Designing a nanobody against YlqD

An exposed phenylalanine on a helix marks this site on YlqD, a protein from Bacillaceae. Around it lie more helical surface, a loop and some strand residues. The binder is a nanobody with three variable loops, CDR1 to CDR3, numbered sequentially along its chain. All structures here are computer models, and all binding effects are predictions from scoring them, not measurements.

Target sequence: MKIIKKIAVKQVLTEESKRVISHKLQFEGSQLRKECEQLLFEMKKAERSTKGKFNALRTSFLKEIERREAKLKSIEFQLEQLEIVPLGTEIKESEVEAILEIKEGDHWDKIAKEIIVENGIVKEIRRG

Starting nanobody: QVQLQESGGGLVQAGGSLRLSCAASGRTDSILAMGWFRQAPGTEREFVAAINWSTGITYYADSVKGRFTISIDKAKNTVYLQMNSLKPEDTAVYYCAALSLTGSLSLSFYWGQGTQVTVSS

Modelled complex:
């Protein structure tokens, strides 16, 4: 008899996988910094066009800059939290649906439960 | 997808105490850290406290050190914030946050709806 079961996919945190995660966060941070620079430039340009008297326009630009600065602080915190997670820690990343074959006499606890990925390689298919 | 539900906010006199709770549901086995942020009207959301899920290491903003204590109950997927010696400056909406690993080795920050804490003088 065939069944469909959701199988957890867990990542082993290694120096390499932490570096991959960190690089993505750092790239996001660099994009946010560029957006802040662009918003500041557009705000100053708009103030000169309205002769610097448009307080509501300035407030709108400052709000968008502040939102991005808050995200940058969040990214800094995420990098700090990632750094202190011990190497070798297994963390669930996703699930997959697997087609499993079962028969009478099979040990229920030995049905596949998790796939462990380390540095892009299936390291283990963990059972019971 | 992590869902967060805060509780425990309210009105309290200066010098008083409150305990906030945040229950996580959904993909809770992907959580790396949980914590609390707060936002007063007209200000940016600011970090208050966090706890690393795997190590139990805690972090606090300087403004709350010695007064607030963060803790977890992993069995209930719940984080707590014990707030003692409350000051009017602590008045804010308190947001629970979860840092989670998502697909393709990415991190995501999930937010609760917030709970109001008001400290009267």
């Amino acid at each position: 008899m065939k069944i469909i079961k959701k199988i957890a996919v867990k990542q082993v945190l290694t120096e390499e996988s932490k570096r991959v995660i960190s690089h993505k966060l750092q790239f996001e941070g660099s994009q946010l910094r560029k957006e802040c620079e662009q918003l500041l430039f557009e705000m100053k340009k708009a103030e000169r066009s309205t002769k610097g008297k448009f307080n509501a326009l300035r407030t709108s630009f400052l709000k968008e800059i502040e939102r991005r600065e808050a995200k940058l602080k969040s990214i800094e915190f995420q990098l700090e939290q990632l750094e202190i997670v011990p190497l070798g820690t297994e963390i669930k990343e996703s699930e997959v649906e697997a087609i499993l074959e079962i028969k009478e006499g099979d040990h229920w606890d030995k049905i596949a439960k998790e796939i462990i990925v380390e540095n892009g390689i299936v390291k283990e298919i963990r059972r019971g | 997808q992590v869902q967060l539900q805060e509780s425990g906010g309210g009105l309290v006199q200066a010098g008083g105490s409150l305990r906030l709770s945040c229950a996580a549901s959904g993909r809770t086995d992907s959580i790396l850290a949980m914590g609390w942020f707060r936002q007063a009207p007209g200000t940016e959301r600011e970090f208050v406290a966090a706890i690393n899920w795997s190590t139990g290491i805690t972090y606090y903003a300087d403004s709350v050190k010695g007064r607030f204590t963060i803790s977890i109950d992993k069995a209930k997927n719940t984080v707590y914030l014990q707030m003692n010696s409350l000051k009017p400056e602590d008045t804010a909406v308190y947001y629970c946050a979860a840092l989670s690993l998502t697909g393709s080795l990415s991190l995501s920050f999930y937010w609760g709806q917030g709970t109001q804490v008001t400290v009267s003088s």

Mutations are always in the nanobody. Each variant is built on and compared with the current lead, initially the starting design.

Problem: What happens when CDR3 receives L99I and L105G?

Solution: The pair is predicted to be severely damaging. L99 rests against target Q78 and Q81, and L105 nestles among target Q11, S17, V20 and I21. The variant has no reliable pose. Glycine removes a whole nonpolar side chain and isoleucine moves a branch, but their effects cannot be separated.

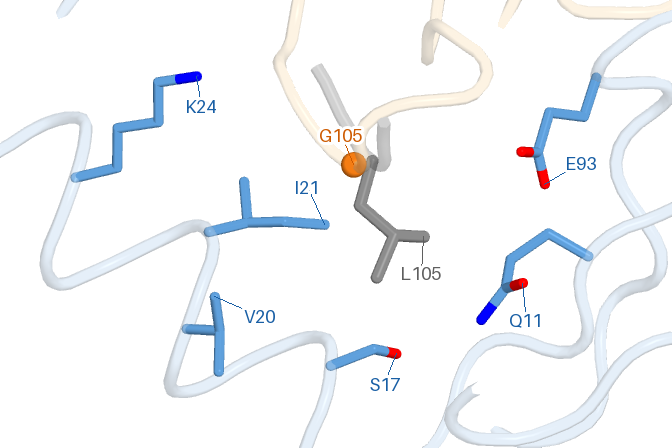
L105G near target Q11, S17, V20 and I21, with the old side chain gray, the new one orange and the target blue. In every panel, a dashed line is a polar contact in that particular model; the text follows the consensus of the predictions, so the two can differ.

Problem: How does L32V in CDR1 fare?

Solution: It is far inferior by the score. L32 lies against the target's nonpolar V85 and I91, and with valine the model cannot place the binder confidently. The shorter side chain probably cannot span this patch.

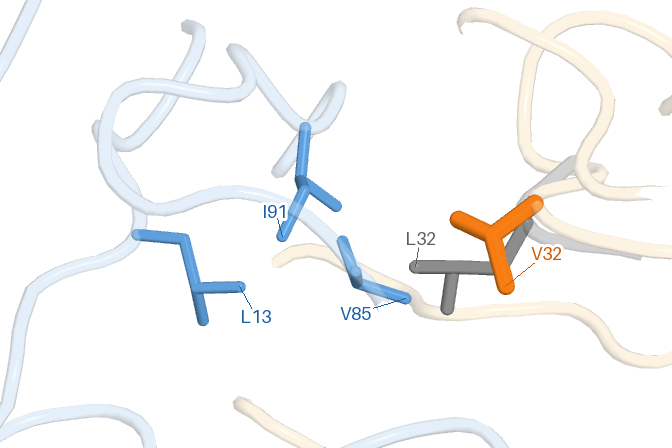
L32V beside target L13, V85 and I91.

Problem: What if L32V is combined with L107W in CDR3?

Solution: This variant is predicted to be tolerated, roughly matching the lead without replacing it. V32 keeps only target V85. Where L107 touches target I21, tryptophan instead meets L25, Q78, Q81 and L82. The pose shifts, and binder D29 loses its backbone hydrogen bond to target K92. Since L32V alone fares so poorly, the broad ring appears to compensate.

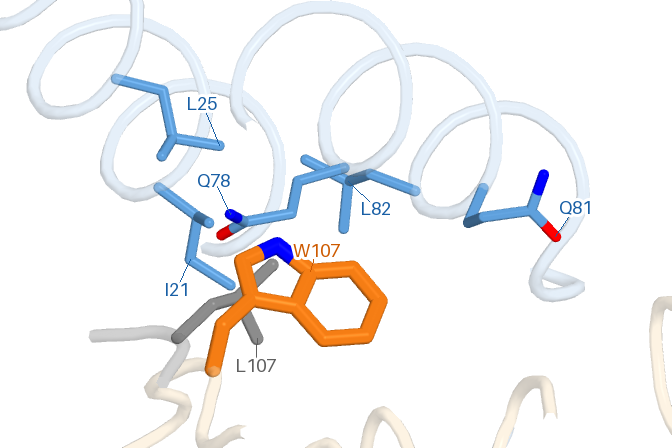
L107W among target I21, L25, Q78, Q81 and L82.

Problem: What follows from R27Y in CDR1 with T102Y in CDR3?

Solution: The score ranks this variant far inferior. Both original residues merely graze target E93. Y102 does no more, while Y27 leans on target K92. Binder D29 loses its backbone bond to K92, and L32 leaves target I91. The added bulk may disturb CDR1's seating, though neither tyrosine is tested alone.

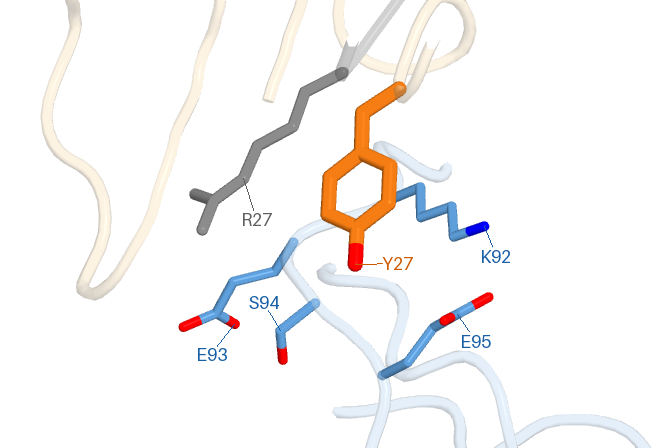
R27Y beside target K92, E93, S94 and E95.

Problem: How do L99M and L107A in CDR3 perform together?

Solution: Heavy damage is predicted. The leucines cover target Q78, Q81 and I21, and no dependable pose emerges without them. Methionine is more flexible and alanine much smaller, so either could loosen the fit.

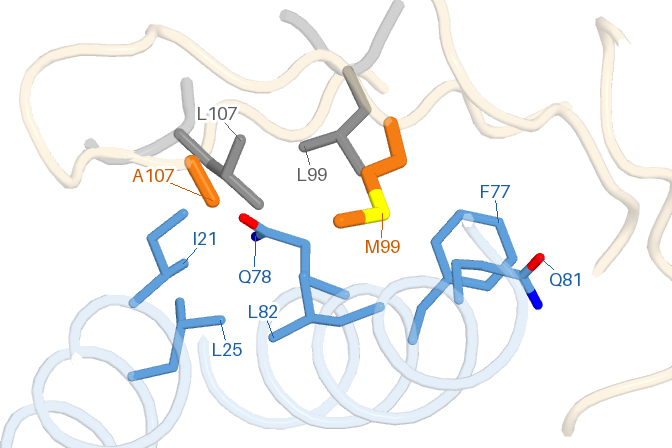
L99M and L107A near target I21, Q78 and Q81.

Problem: What does S100A in CDR3 do?

Solution: It is predicted to be advantageous and becomes the current lead. Neither serine nor alanine touches the target consistently, so the contacts do not explain the gain. An effect on loop shape is one possibility.

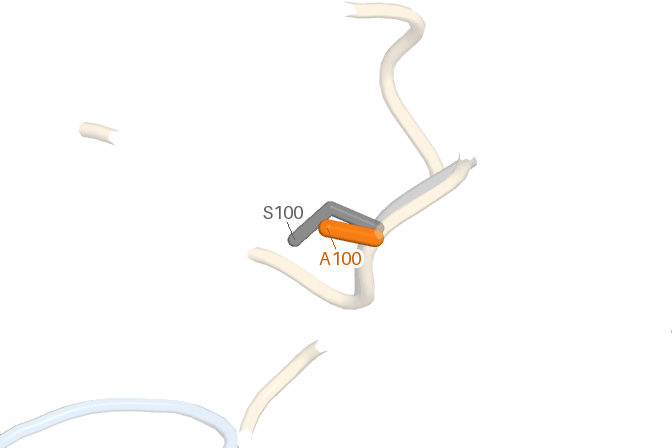
S100A, with no target residue close enough to draw.

Problem: How does S106T in CDR3 compare?

Solution: It is tolerated by the score, and the lead stands. In the current lead S106 only brushes target K24, whereas threonine hydrogen-bonds to it. Such a bond may gain little because water is an equally good partner.

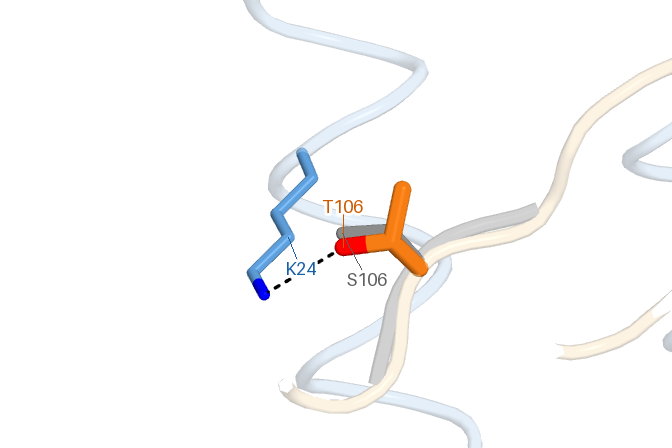
S106T beside target K24.

Problem: What is the effect of L105D in CDR3?

Solution: The mutation is predicted to be damaging. Leucine's packing on target Q11, S17, V20 and I21 and its backbone bond to E93 give way to a salt bridge and backbone bond with K24. The pose shifts, and binder D29 separates from target K92. A charge pair seems a poor exchange for filling this partly nonpolar pocket.

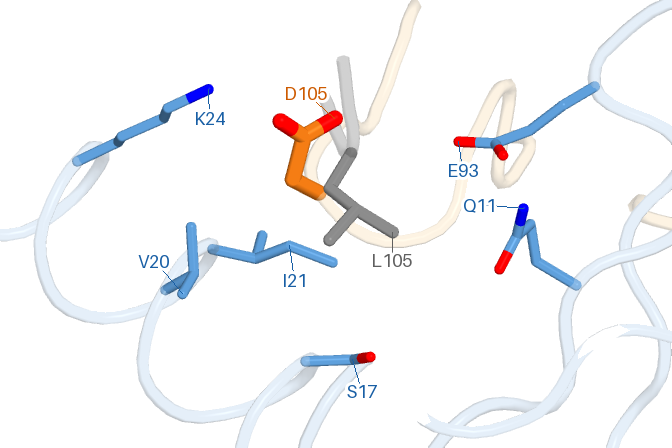
L105D near target Q11, S17, V20, I21, K24 and E93.

Problem: How does F109N in CDR3 rank?

Solution: It is inferior by the score. The binder's ring lies against target S74, Q78 and the exposed phenylalanine, F77. Asparagine offers only a hydrogen bond to S74, which apparently does not repay the lost packing.

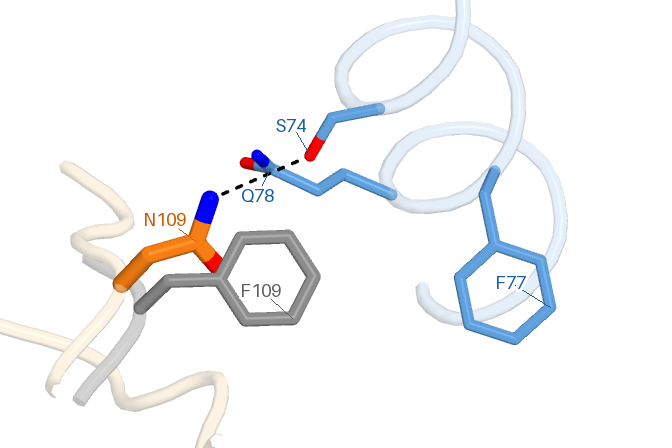
F109N beside target S74, F77 and Q78.

Problem: What comes of A33R in CDR1?

Solution: It is predicted to be strongly damaging. A33 sits against target Q81, and the arginine variant finds no trustworthy pose. There is probably too little room for a long, charged side chain.

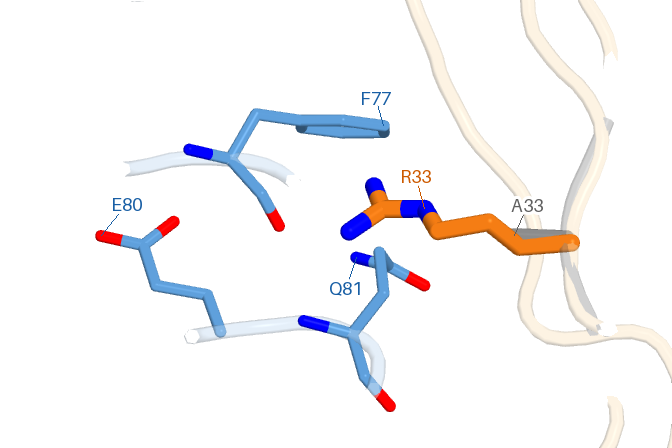
A33R laid onto the earlier design's pose, near target F77, E80 and Q81.

Problem: What about N52L in CDR2 with G103Y in CDR3?

Solution: By the score, the combination is greatly inferior. N52 hydrogen-bonds to both the side chain and backbone of target Q81 and touches I84, while G103 skims target E93. The variant's placement is uncertain. Leucine cannot make those bonds and tyrosine may crowd the loop, so either could be responsible.

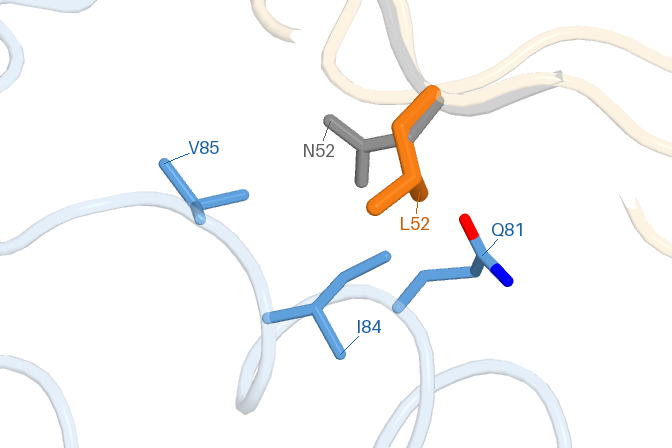
N52L laid onto the earlier design's pose, near target Q81, I84 and V85.

Problem: How does F109Q in CDR3 fare?

Solution: It is predicted to be tolerated, leaving the lead unchanged. Like asparagine, glutamine trades the ring's packing for a hydrogen bond to target S74. The contacts do not explain why it fares better, but the result suggests that an aromatic ring is not essential here.

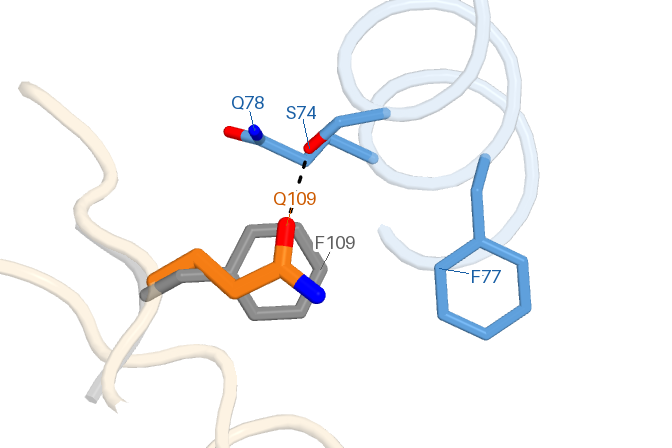
F109Q beside target S74, F77 and Q78.

Problem: What does S108H in CDR3 bring?

Solution: The score finds it inferior. Serine lightly touches target Q78, and histidine has no lasting contact. Binder A33 and Y59 gain packing on target F77, but D29 loses its backbone bond and salt bridge to target K92, which suggests an indirect effect on seating.

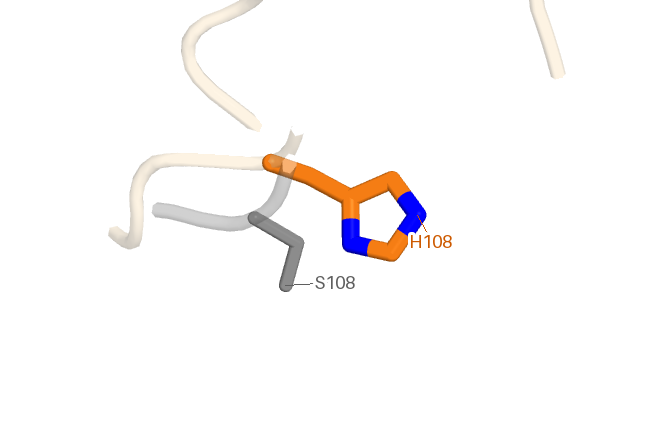
S108H, with no target residue close enough to draw.

Problem: What results from A33G in CDR1 with S54A in CDR2?

Solution: Together they are predicted to be damaging. Glycine gives up alanine's contact with target Q81. S54 grazes target V85, P86 and T89, and alanine grazes only T89. Both mutations thin the interface, and their shares of the loss are unknown.

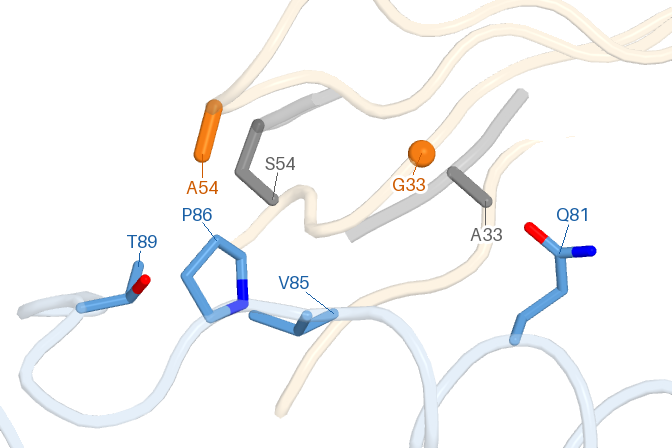
A33G and S54A near target Q81, V85, P86 and T89.

Problem: How does R27S in CDR1 compare?

Solution: It is superior by the score and becomes the current lead. Arginine, which by now hydrogen-bonds to the backbone of target E93, gives way to a serine that just reaches K92. Binder F47 also loses contact with target F77. These losses do not explain the gain, though a small, neutral residue may sit more easily beside the lysine.

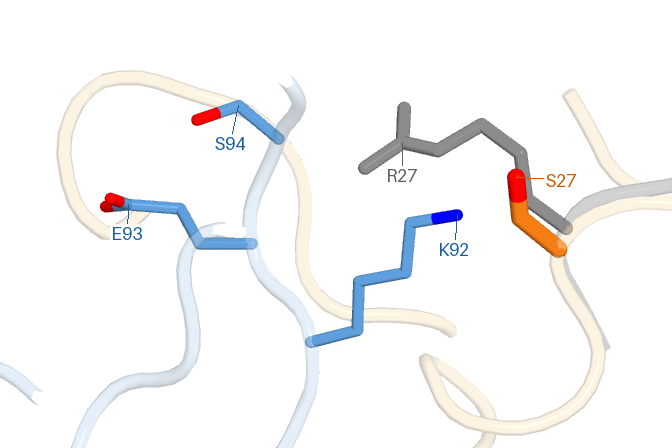
R27S beside target K92, E93 and S94.

Problem: What happens with Y59K in CDR2 and S104G in CDR3?

Solution: The pair is predicted to be advantageous and is carried forward. Position 59 exchanges packing on target Q81 for a salt bridge with E80. G104 keeps serine's backbone bonds to target K24 and E93, which need no side chain. Binder S30, E44 and F47 gain packing on target K92, E66 and F77, respectively. The charge pair and a more pliable loop could both help, but neither mutation is isolated.

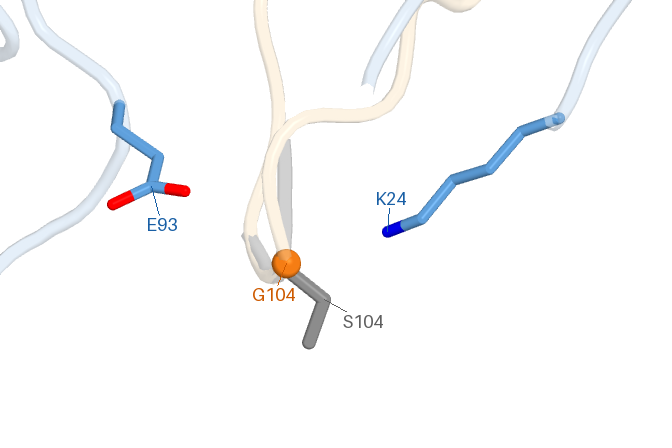
S104G beside target K24 and E93.

Problem: What is the effect of L101M in CDR3?

Solution: It is tolerated by the score and is not adopted. Methionine meets the same target residues as leucine, Q11, I91 and E93, so this spot seems to accept either similarly sized nonpolar side chain.

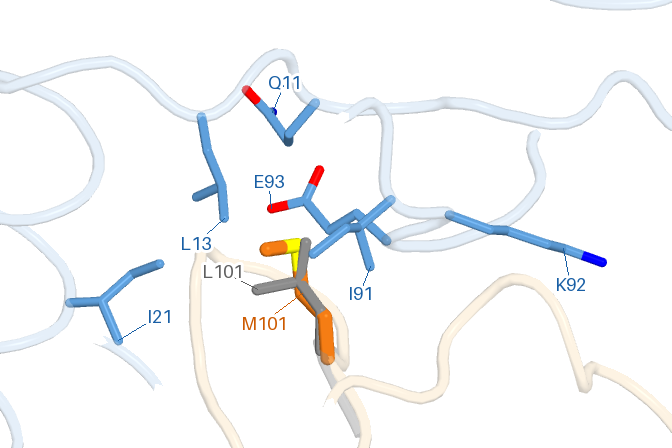
L101M among target Q11, I91 and E93.

The best design carries R27S, Y59K, S100A and S104G. It is far superior to the start by the score, and its interface is predicted with confidence.

Final nanobody: QVQLQESGGGLVQAGGSLRLSCAASGSTDSILAMGWFRQAPGTEREFVAAINWSTGITKYADSVKGRFTISIDKAKNTVYLQMNSLKPEDTAVYYCAALALTGGLSLSFYWGQGTQVTVSS

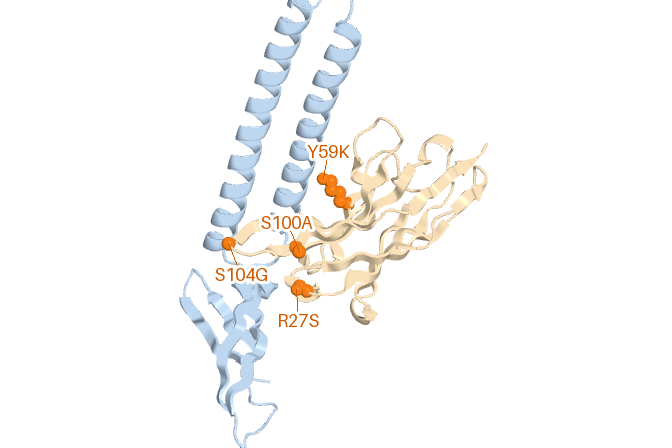
The final complex, with the target pale blue, the binder pale orange and the side chains that differ from the start as orange spheres.

The predictions favor nonpolar packing at several points: binder L105 among target Q11, S17, V20 and I21, L32 across V85 and I91, and leucine or methionine at 101. L99 and L107 also line the interface, although their individual worth is untested. Binder F47, A50 and F109 surround target F77, with glutamine acceptable at 109.

Polar contacts complete the favored arrangement. Binder N52 bonds to target Q81, K59 pairs with E80, and the backbones of CDR1 and CDR3 engage K92 and E93. Small side chains suit binder positions 27, 33, 100 and 104. The models argue against shortening L32 without compensation, and against aspartate at 105, arginine at 33, histidine at 108 and asparagine at 109. A new hydrogen bond or salt bridge is no guarantee of a predicted gain, especially when it displaces good packing.